# Nanobody substitutions against a BlaI/MecI/CopY family regulator

This site on a BlaI/MecI/CopY family transcriptional regulator from Dubosiella poses a problem of mixed chemistry. Aromatic and aliphatic side chains lie close to both acidic and basic ones, so a binder must cover nonpolar surface while accommodating opposite charges. The structures and binding effects described here are all computational predictions, not measurements.

Target sequence: MKILTGREFEVMKVIWDANKSLSAGEIQNKLPDLSIYSVQQVLRKLLKDGFVYIEKSKIQVKALTRFFAPVIKESDYVHSFISPQSSFEIASWLIQETQDKEAIQRIEKLIREKKKEWESLDE

Starting nanobody: QVQLVESGGGSVQAGGSLRLSCAASGSTSSIKTYGWFRQAPGKEREGVAALLIEPGLTYYANSVKGRFTVSLDNAKNTVYLQMNSLKPEDTALYYCAASRLTFVDTLTVSNYAYWGQGTQVTVSA

Predicted complex (target, then binder):
């Protein structure tokens, strides 16, 4: 998977942190150090490289406004670059540090499902 | 543990159509990506089409764009490849593939962990 540049990652981080698709203007509002032109250039490259897609388009203020959403999740991006051992260390750290009981319950469910899969392979 | 079984291959004259099916069984709820690949005799396996279940995006090799359509019936765990305007150069063994991961490089063979046995497509001039 292609490594994002610093500006590409900043734009992707804004998009990944949103719960909705975002226009270039909305992204730029979160990145005051970038011009709207720079945001648009970065978005064009991210679109070409497959990191974002245009989820919807609307006519706003006499122009077509495109709204961008991520193709892959942030976890998919990070997972593609880190080793299995580093992945284990991050998961262990998360389990040890979290205060979120619901997250622990979700992890426990995944462990049970994996053990079930192993049992069917042993037959 | 995911099993994939392709069907719908056969012989057809150039300009014809075929629809391939791929039935997925086993632990299918965690599949995030389906792909169709093909391999002609003496050639490397190449990506044809891919479908990302979430967000529901499809991808095609340039050689098949506008002619092939990938789709998913999620209730049946079956992915389809509709192949129209077939050409002799489409002759190959067609494979269904699946992954529990999502990728931006969706037509890359090494990204897929689960594979079917393949179904032959032969297009005569």
């Amino acid at each position: 998977m292609k490594i994002l540049t610093g500006r590409e990652f900043e734009v992707m981080k804004v998009i990944w942190d949103a719960n909705k698709s975002l226009s270039a203007g909305e992204i730029q509002n979160k990145l005051p150090d970038l011009s709207i032109y720079s945001v648009q250039q970065v978005l064009r490259k991210l679109l070409k490289d497959g990191f974002v897609y245009i989820e919807k388009s609307k006519i706003q203020v006499k122009a077509l406004t495109r709204f961008f959403a991520p193709v892959i999740k942030e976890s998919d991006y990070v997972h593609s670059f880190i080793s299995p051992q580093s992945s284990f260390e991050i998961a262990s750290w998360l389990i040890q540090e979290t205060q979120d009981k619901e997250a622990i319950q979700r992890i426990e469910k995944l462990i049970r499902e994996k053990k079930k899969e192993w049992e069917s392979l042993d037959e | 543990q995911v099993q994939l079984v392709e069907s719908g291959g056969g012989s057809v004259q150039a300009g014809g159509s075929l629809r391939l099916s791929c039935a997925a069984s086993g632990s299918t709820s965690s599949i995030k990506t389906y792909g169709w690949f093909r391999q002609a005799p003496g050639k490397e396996r190449e990506g044809v089409a891919a479908l990302l279940i979430e967000p529901g995006l499809t991808y095609y090799a340039n050689s098949v764009k506008g002619r092939f359509t990938v789709s998913l019936d999620n209730a049946k765990n079956t992915v389809y490849l509709q192949m129209n305007s077939l050409k002799p150069e489409d002759t190959a063994l067609y494979y269904c593939a699946a992954s529990r991961l999502t990728f931006v490089d969706t037509l890359t063979v090494s990204n897929y962990a689960y594979w079917g046995q393949g179904t032959q497509v032969t297009v005569s001039a």

Numbering is sequential along each chain, rather than by an antibody scheme. At the start, the binder's CDR2 meets target Y53 and V71, its CDR3 covers target G50, F51, I72 and H79, and its Q1 makes a backbone hydrogen bond to target E117. Each candidate carries one binder substitution and is compared with the incumbent, the best design so far.

## L57A

With L57A in CDR2, predicted affinity decreases, and the starting design stays. Leucine rests against target Y53 and V71, whereas the alanine candidate cannot be placed reliably. A methyl group is probably too short to cover this nonpolar pair.

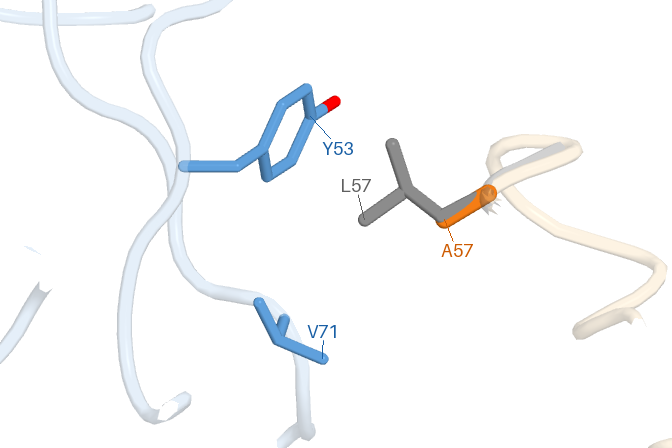
L57A overlaid on the earlier design's pose near target Y53 and V71, with the old side chain gray, the new one orange and target residues blue. Each close-up shows one of several predicted models, with close polar atoms joined by dashes; the discussion ignores those that don't recur across predictions.

## V104I

V104I in CDR3 is computed to be favorable and becomes the incumbent. Valine contacts target G50, F51 and I72, and isoleucine keeps these while also reaching M1. The extra carbon likely buries more of this hydrophobic patch.

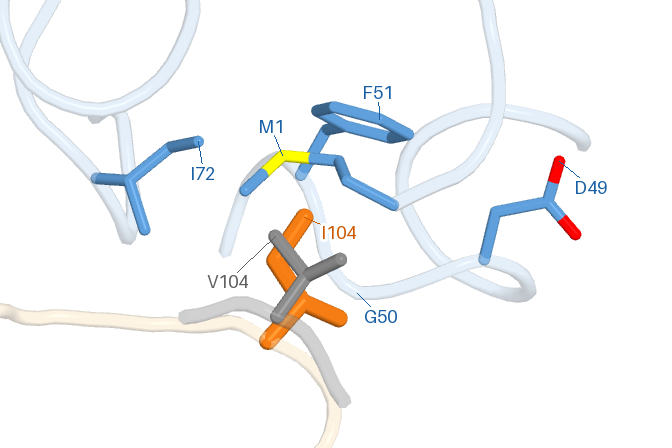
V104I with target M1, D49, G50, F51 and I72.

## T102R

The CDR3 substitution T102R ranks higher and is carried forward alongside I104. Threonine lies against target I72, while arginine extends along K73 and D76 and forms a salt bridge with D76. Its reach and that pairing appear to outweigh the cost of approaching the positive K73.

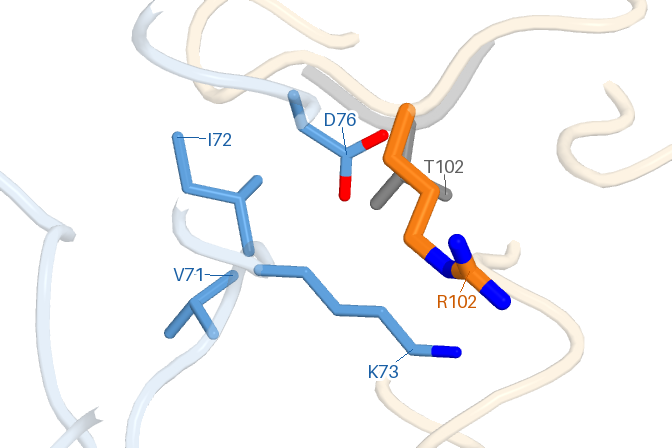
T102R with target V71, I72, K73 and D76.

## L52W

L52W in CDR2 is predicted to be severely damaging. Leucine only grazes target V71. Tryptophan makes fuller contact with it, but binder R102 loses its contact with target K73. The large ring may disturb the neighboring loops, although the contacts alone do not explain so steep a drop.

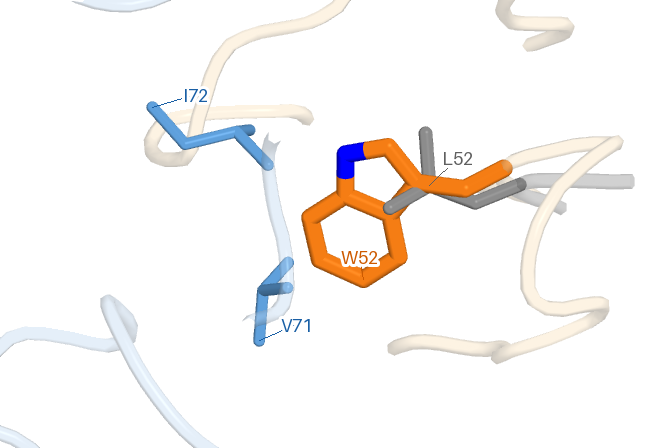
L52W with target V71 and I72.

## I104N

The I104N candidate is less likely to bind, by the model. Asparagine stays against target G50 and F51 and hydrogen-bonds to the backbone of D49 and G50, but gives up M1 and I72. Binder R102 also slips off target K73. The new hydrogen bonds apparently do not repay the lost hydrophobic contact.

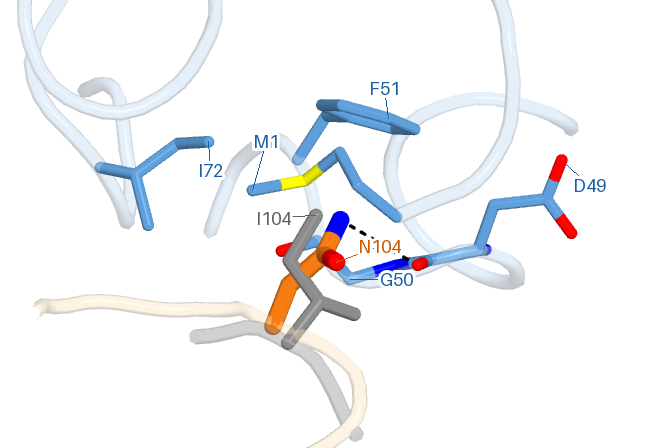
I104N with target M1, D49, G50, F51 and I72.

## I104A

Predicted affinity decreases sharply with I104A. Where isoleucine spans target M1, G50, F51 and I72, alanine leaves the model without a dependable binding arrangement. This suggests that the position anchors CDR3 and needs bulk as well as nonpolar character.

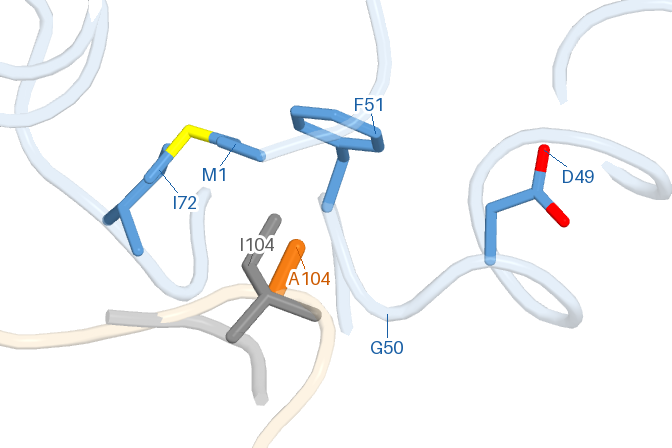
I104A with target M1, D49, G50, F51 and I72.

## R102H

R102H ranks far lower than the incumbent. Histidine contacts target I72 and D76 and hydrogen-bonds to D76, but the salt bridge and the K73 contact disappear. A shorter, mostly neutral ring seems a poor replacement for a long, flexible cation.

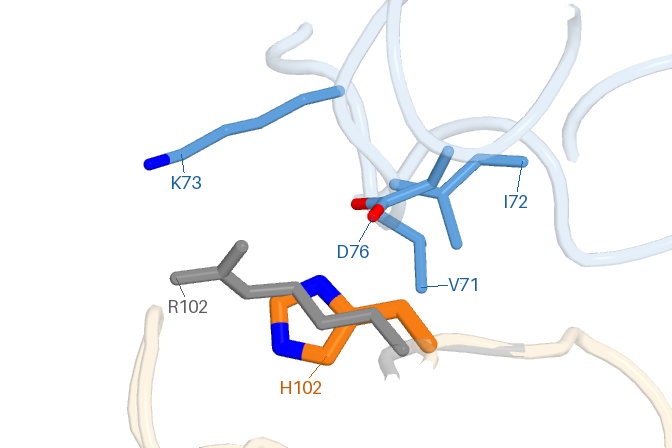
R102H with target V71, I72, K73 and D76.

## R102Q

R102Q is computed to be unfavorable. Glutamine merely brushes target M1, V71, I72 and D76, and binder K32 takes over the salt bridge to D76. That replacement may explain why the loss is smaller than with histidine. R102 stays.

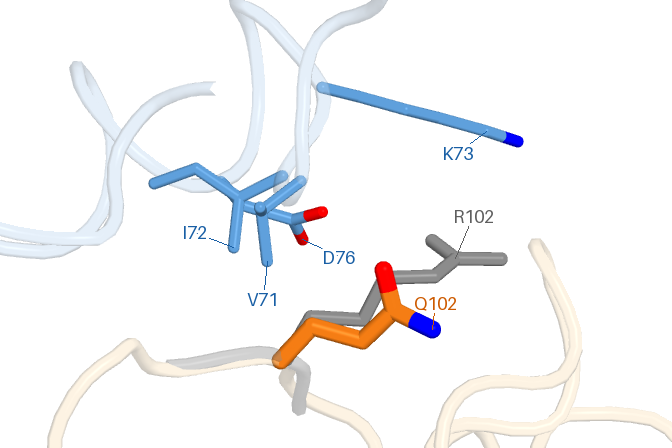
R102Q with target V71, I72, K73 and D76.

## L52Y

L52Y makes the nanobody much less likely to bind, by the model. Leucine's light touch on target V71 gives way to a complex whose geometry is uncertain. Taken with tryptophan, this suggests that position 52 has little room for an aromatic ring.

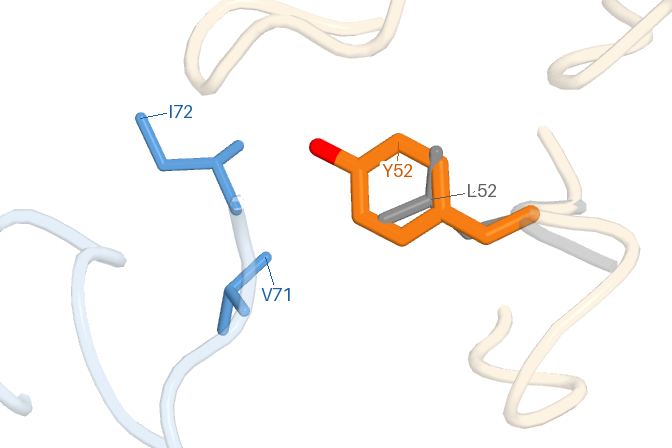
L52Y with target V71 and I72.

## L101N

L101N in CDR3 is predicted to be tolerated, with no clear gain, so leucine stays. Its contact with target H79 fades to a graze with asparagine, and binder R102 comes away from target K73. Neither contact appears to be essential on its own.

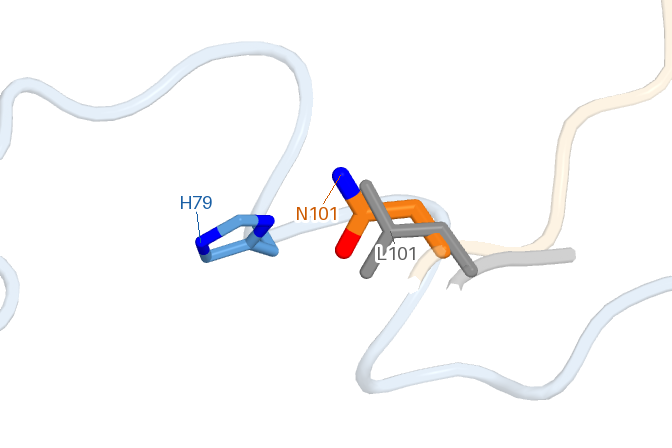
L101N with target H79.

## P55I

P55I in CDR2 is computed to be strongly unfavorable. Proline sits against target Y53, and isoleucine adds V71. However, binder R102 loses its close fit against target K73 and D76, while binder K32 approaches the like-charged K73. The local gain seems to come at the expense of the wider fit.

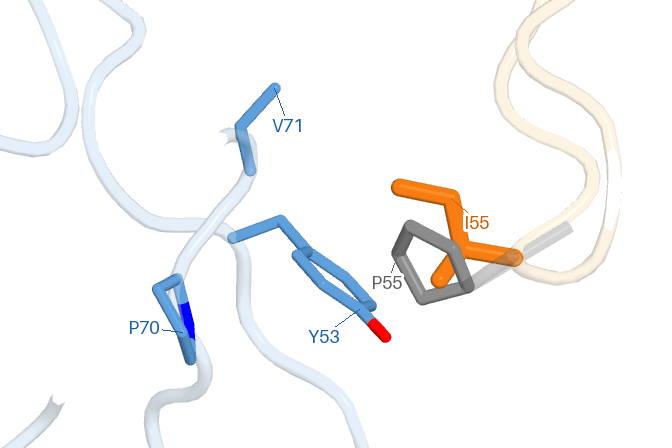
P55I with target Y53, P70 and V71.

## D105K

Predicted affinity is essentially unchanged by D105K in CDR3, and the incumbent stands. Aspartate only skims target M1, and lysine finds no lasting partner. Indifference to a charge reversal suggests a position at the margin of the interface.

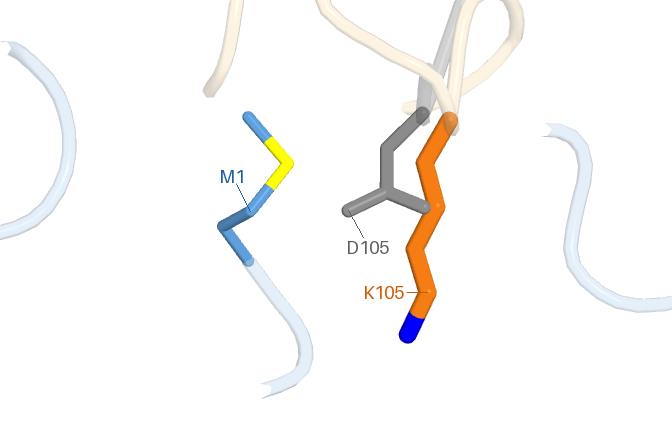
D105K with target M1.

## P55L

The P55L candidate ranks much lower. Like isoleucine, leucine keeps target Y53 and adds V71, but binder R102 loses both its close fit and its salt bridge with target D76. Again, a larger side chain in CDR2 appears to unsettle CDR3.

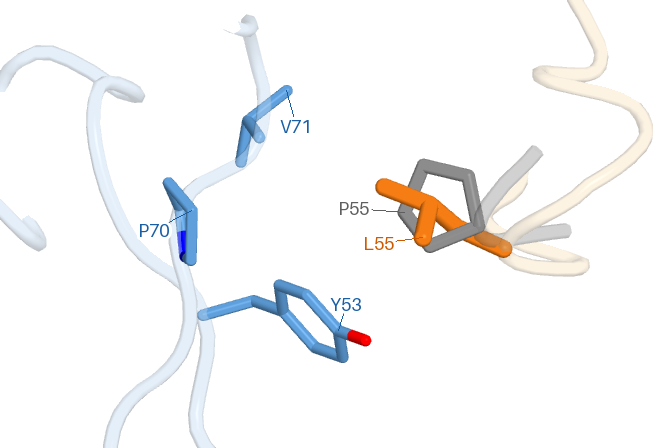
P55L with target Y53, P70 and V71.

## P55G

P55G is predicted to be highly damaging. Glycine keeps no persistent contact with target Y53, and binder R102 fits less closely against target D76. Since both larger and smaller residues fare badly, proline's compact ring and constrained backbone probably set the shape of this loop.

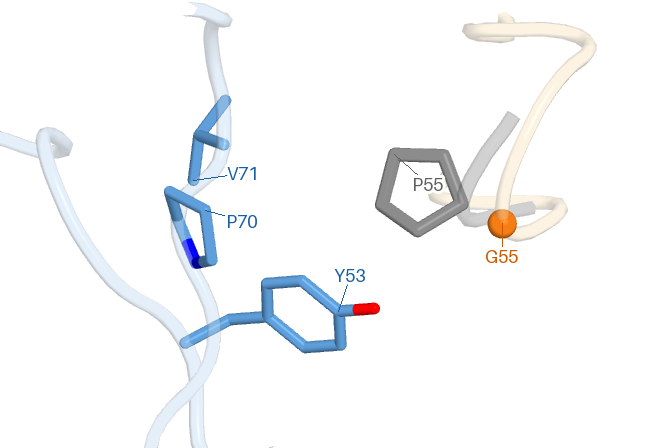
P55G with target Y53, P70 and V71.

## R102E

With R102E, predicted affinity decreases greatly. Arginine pairs with target D76, whereas the glutamate candidate yields no trustworthy placement. Repulsion from D76 is a plausible cause, and the nearby target K73 does not seem to compensate.

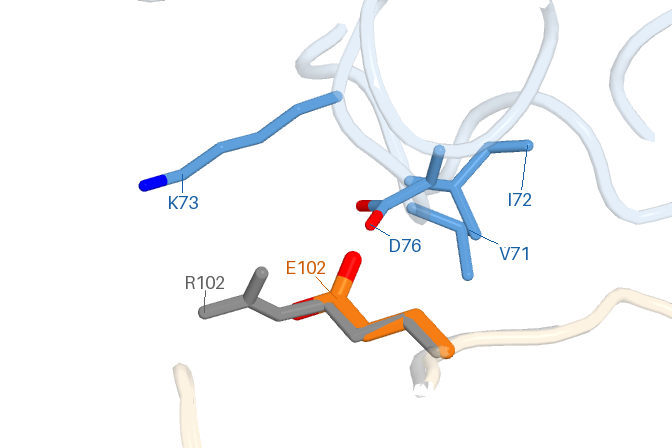
R102E overlaid on the earlier design's pose near target V71, I72, K73 and D76.

## I104V

The reversion I104V ranks lower, so isoleucine stays. Valine retains target G50, F51 and I72 but no longer reaches M1. The preference for the longer side chain therefore holds with either threonine or arginine at binder position 102.

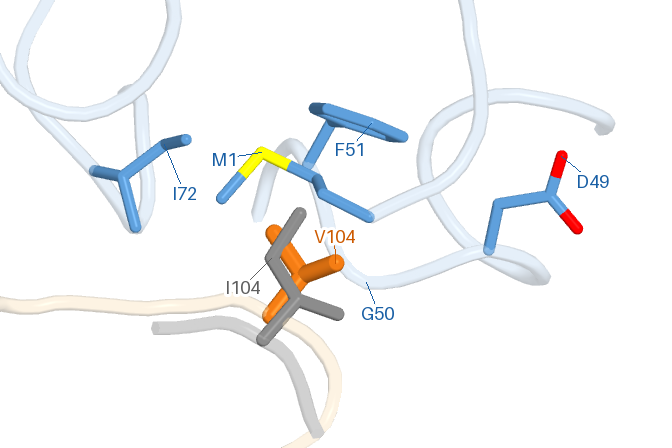
I104V with target M1, D49, G50, F51 and I72.

## K32D

K32D in CDR1 is predicted to be advantageous and becomes the incumbent. Lysine has no stable target partner, while aspartate forms a salt bridge with target K73, despite lying near the like-charged D76.

Binder R102 rearranges as well. It loses its salt bridge to target D76 but gains contact with I72, a hydrogen bond to the V71 backbone and a backbone hydrogen bond with D76. Binder Q1 loses a contact with target L121. The gain may reflect both the new charge pair and the resettled arginine.

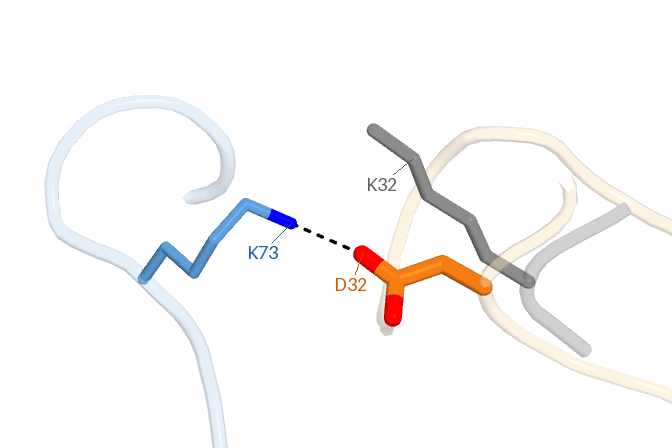
K32D with target K73.

## The design with K32D, T102R and V104I

The best design overall carries these three substitutions. It ranks far higher than the start, and its interface is predicted with confidence.

Final nanobody: QVQLVESGGGSVQAGGSLRLSCAASGSTSSIDTYGWFRQAPGKEREGVAALLIEPGLTYYANSVKGRFTVSLDNAKNTVYLQMNSLKPEDTALYYCAASRLRFIDTLTVSNYAYWGQGTQVTVSA

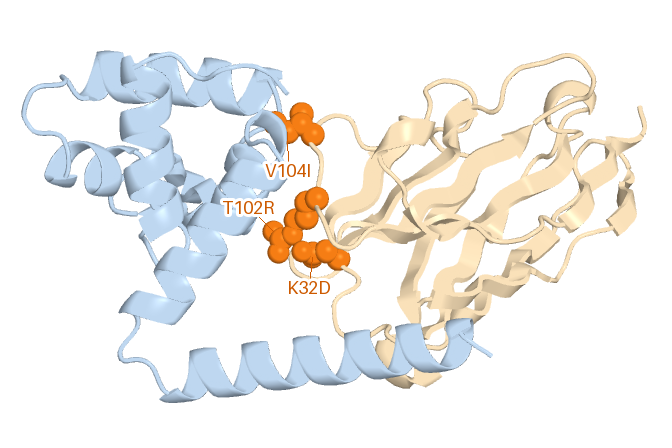
The whole final complex, with the target pale blue, the binder pale orange and the side chains that differ from the start as orange spheres.

## What this target wants from a binder

The predictions favor a substantial aliphatic side chain at binder position 104, covering target M1, G50, F51 and I72. Isoleucine does better than valine or asparagine, and far better than alanine. Against target Y53 and V71, they favor keeping proline at binder position 55 and leucine at 57, though only alanine is tested at the latter.

Around target K73 and D76, the preferred arrangement is aspartate at binder position 32 and arginine at 102. Arginine ranks above threonine, glutamine, histidine and glutamate, all compared with K32 present. Its salt bridge is absent from the final design, so its length and hydrogen bonding may matter as well as its charge.

Binder positions 101 and 105 tolerate the replacements tried, and the contribution of Q1 is untested. The predictions argue against aromatic rings at 52, larger aliphatic residues or glycine at 55, an acid at 102, and truncation at 57 or 104. Extra contact with target V71 from CDR2 is a poor guide, since the substitutions that add it also disturb binder R102 and rank far lower.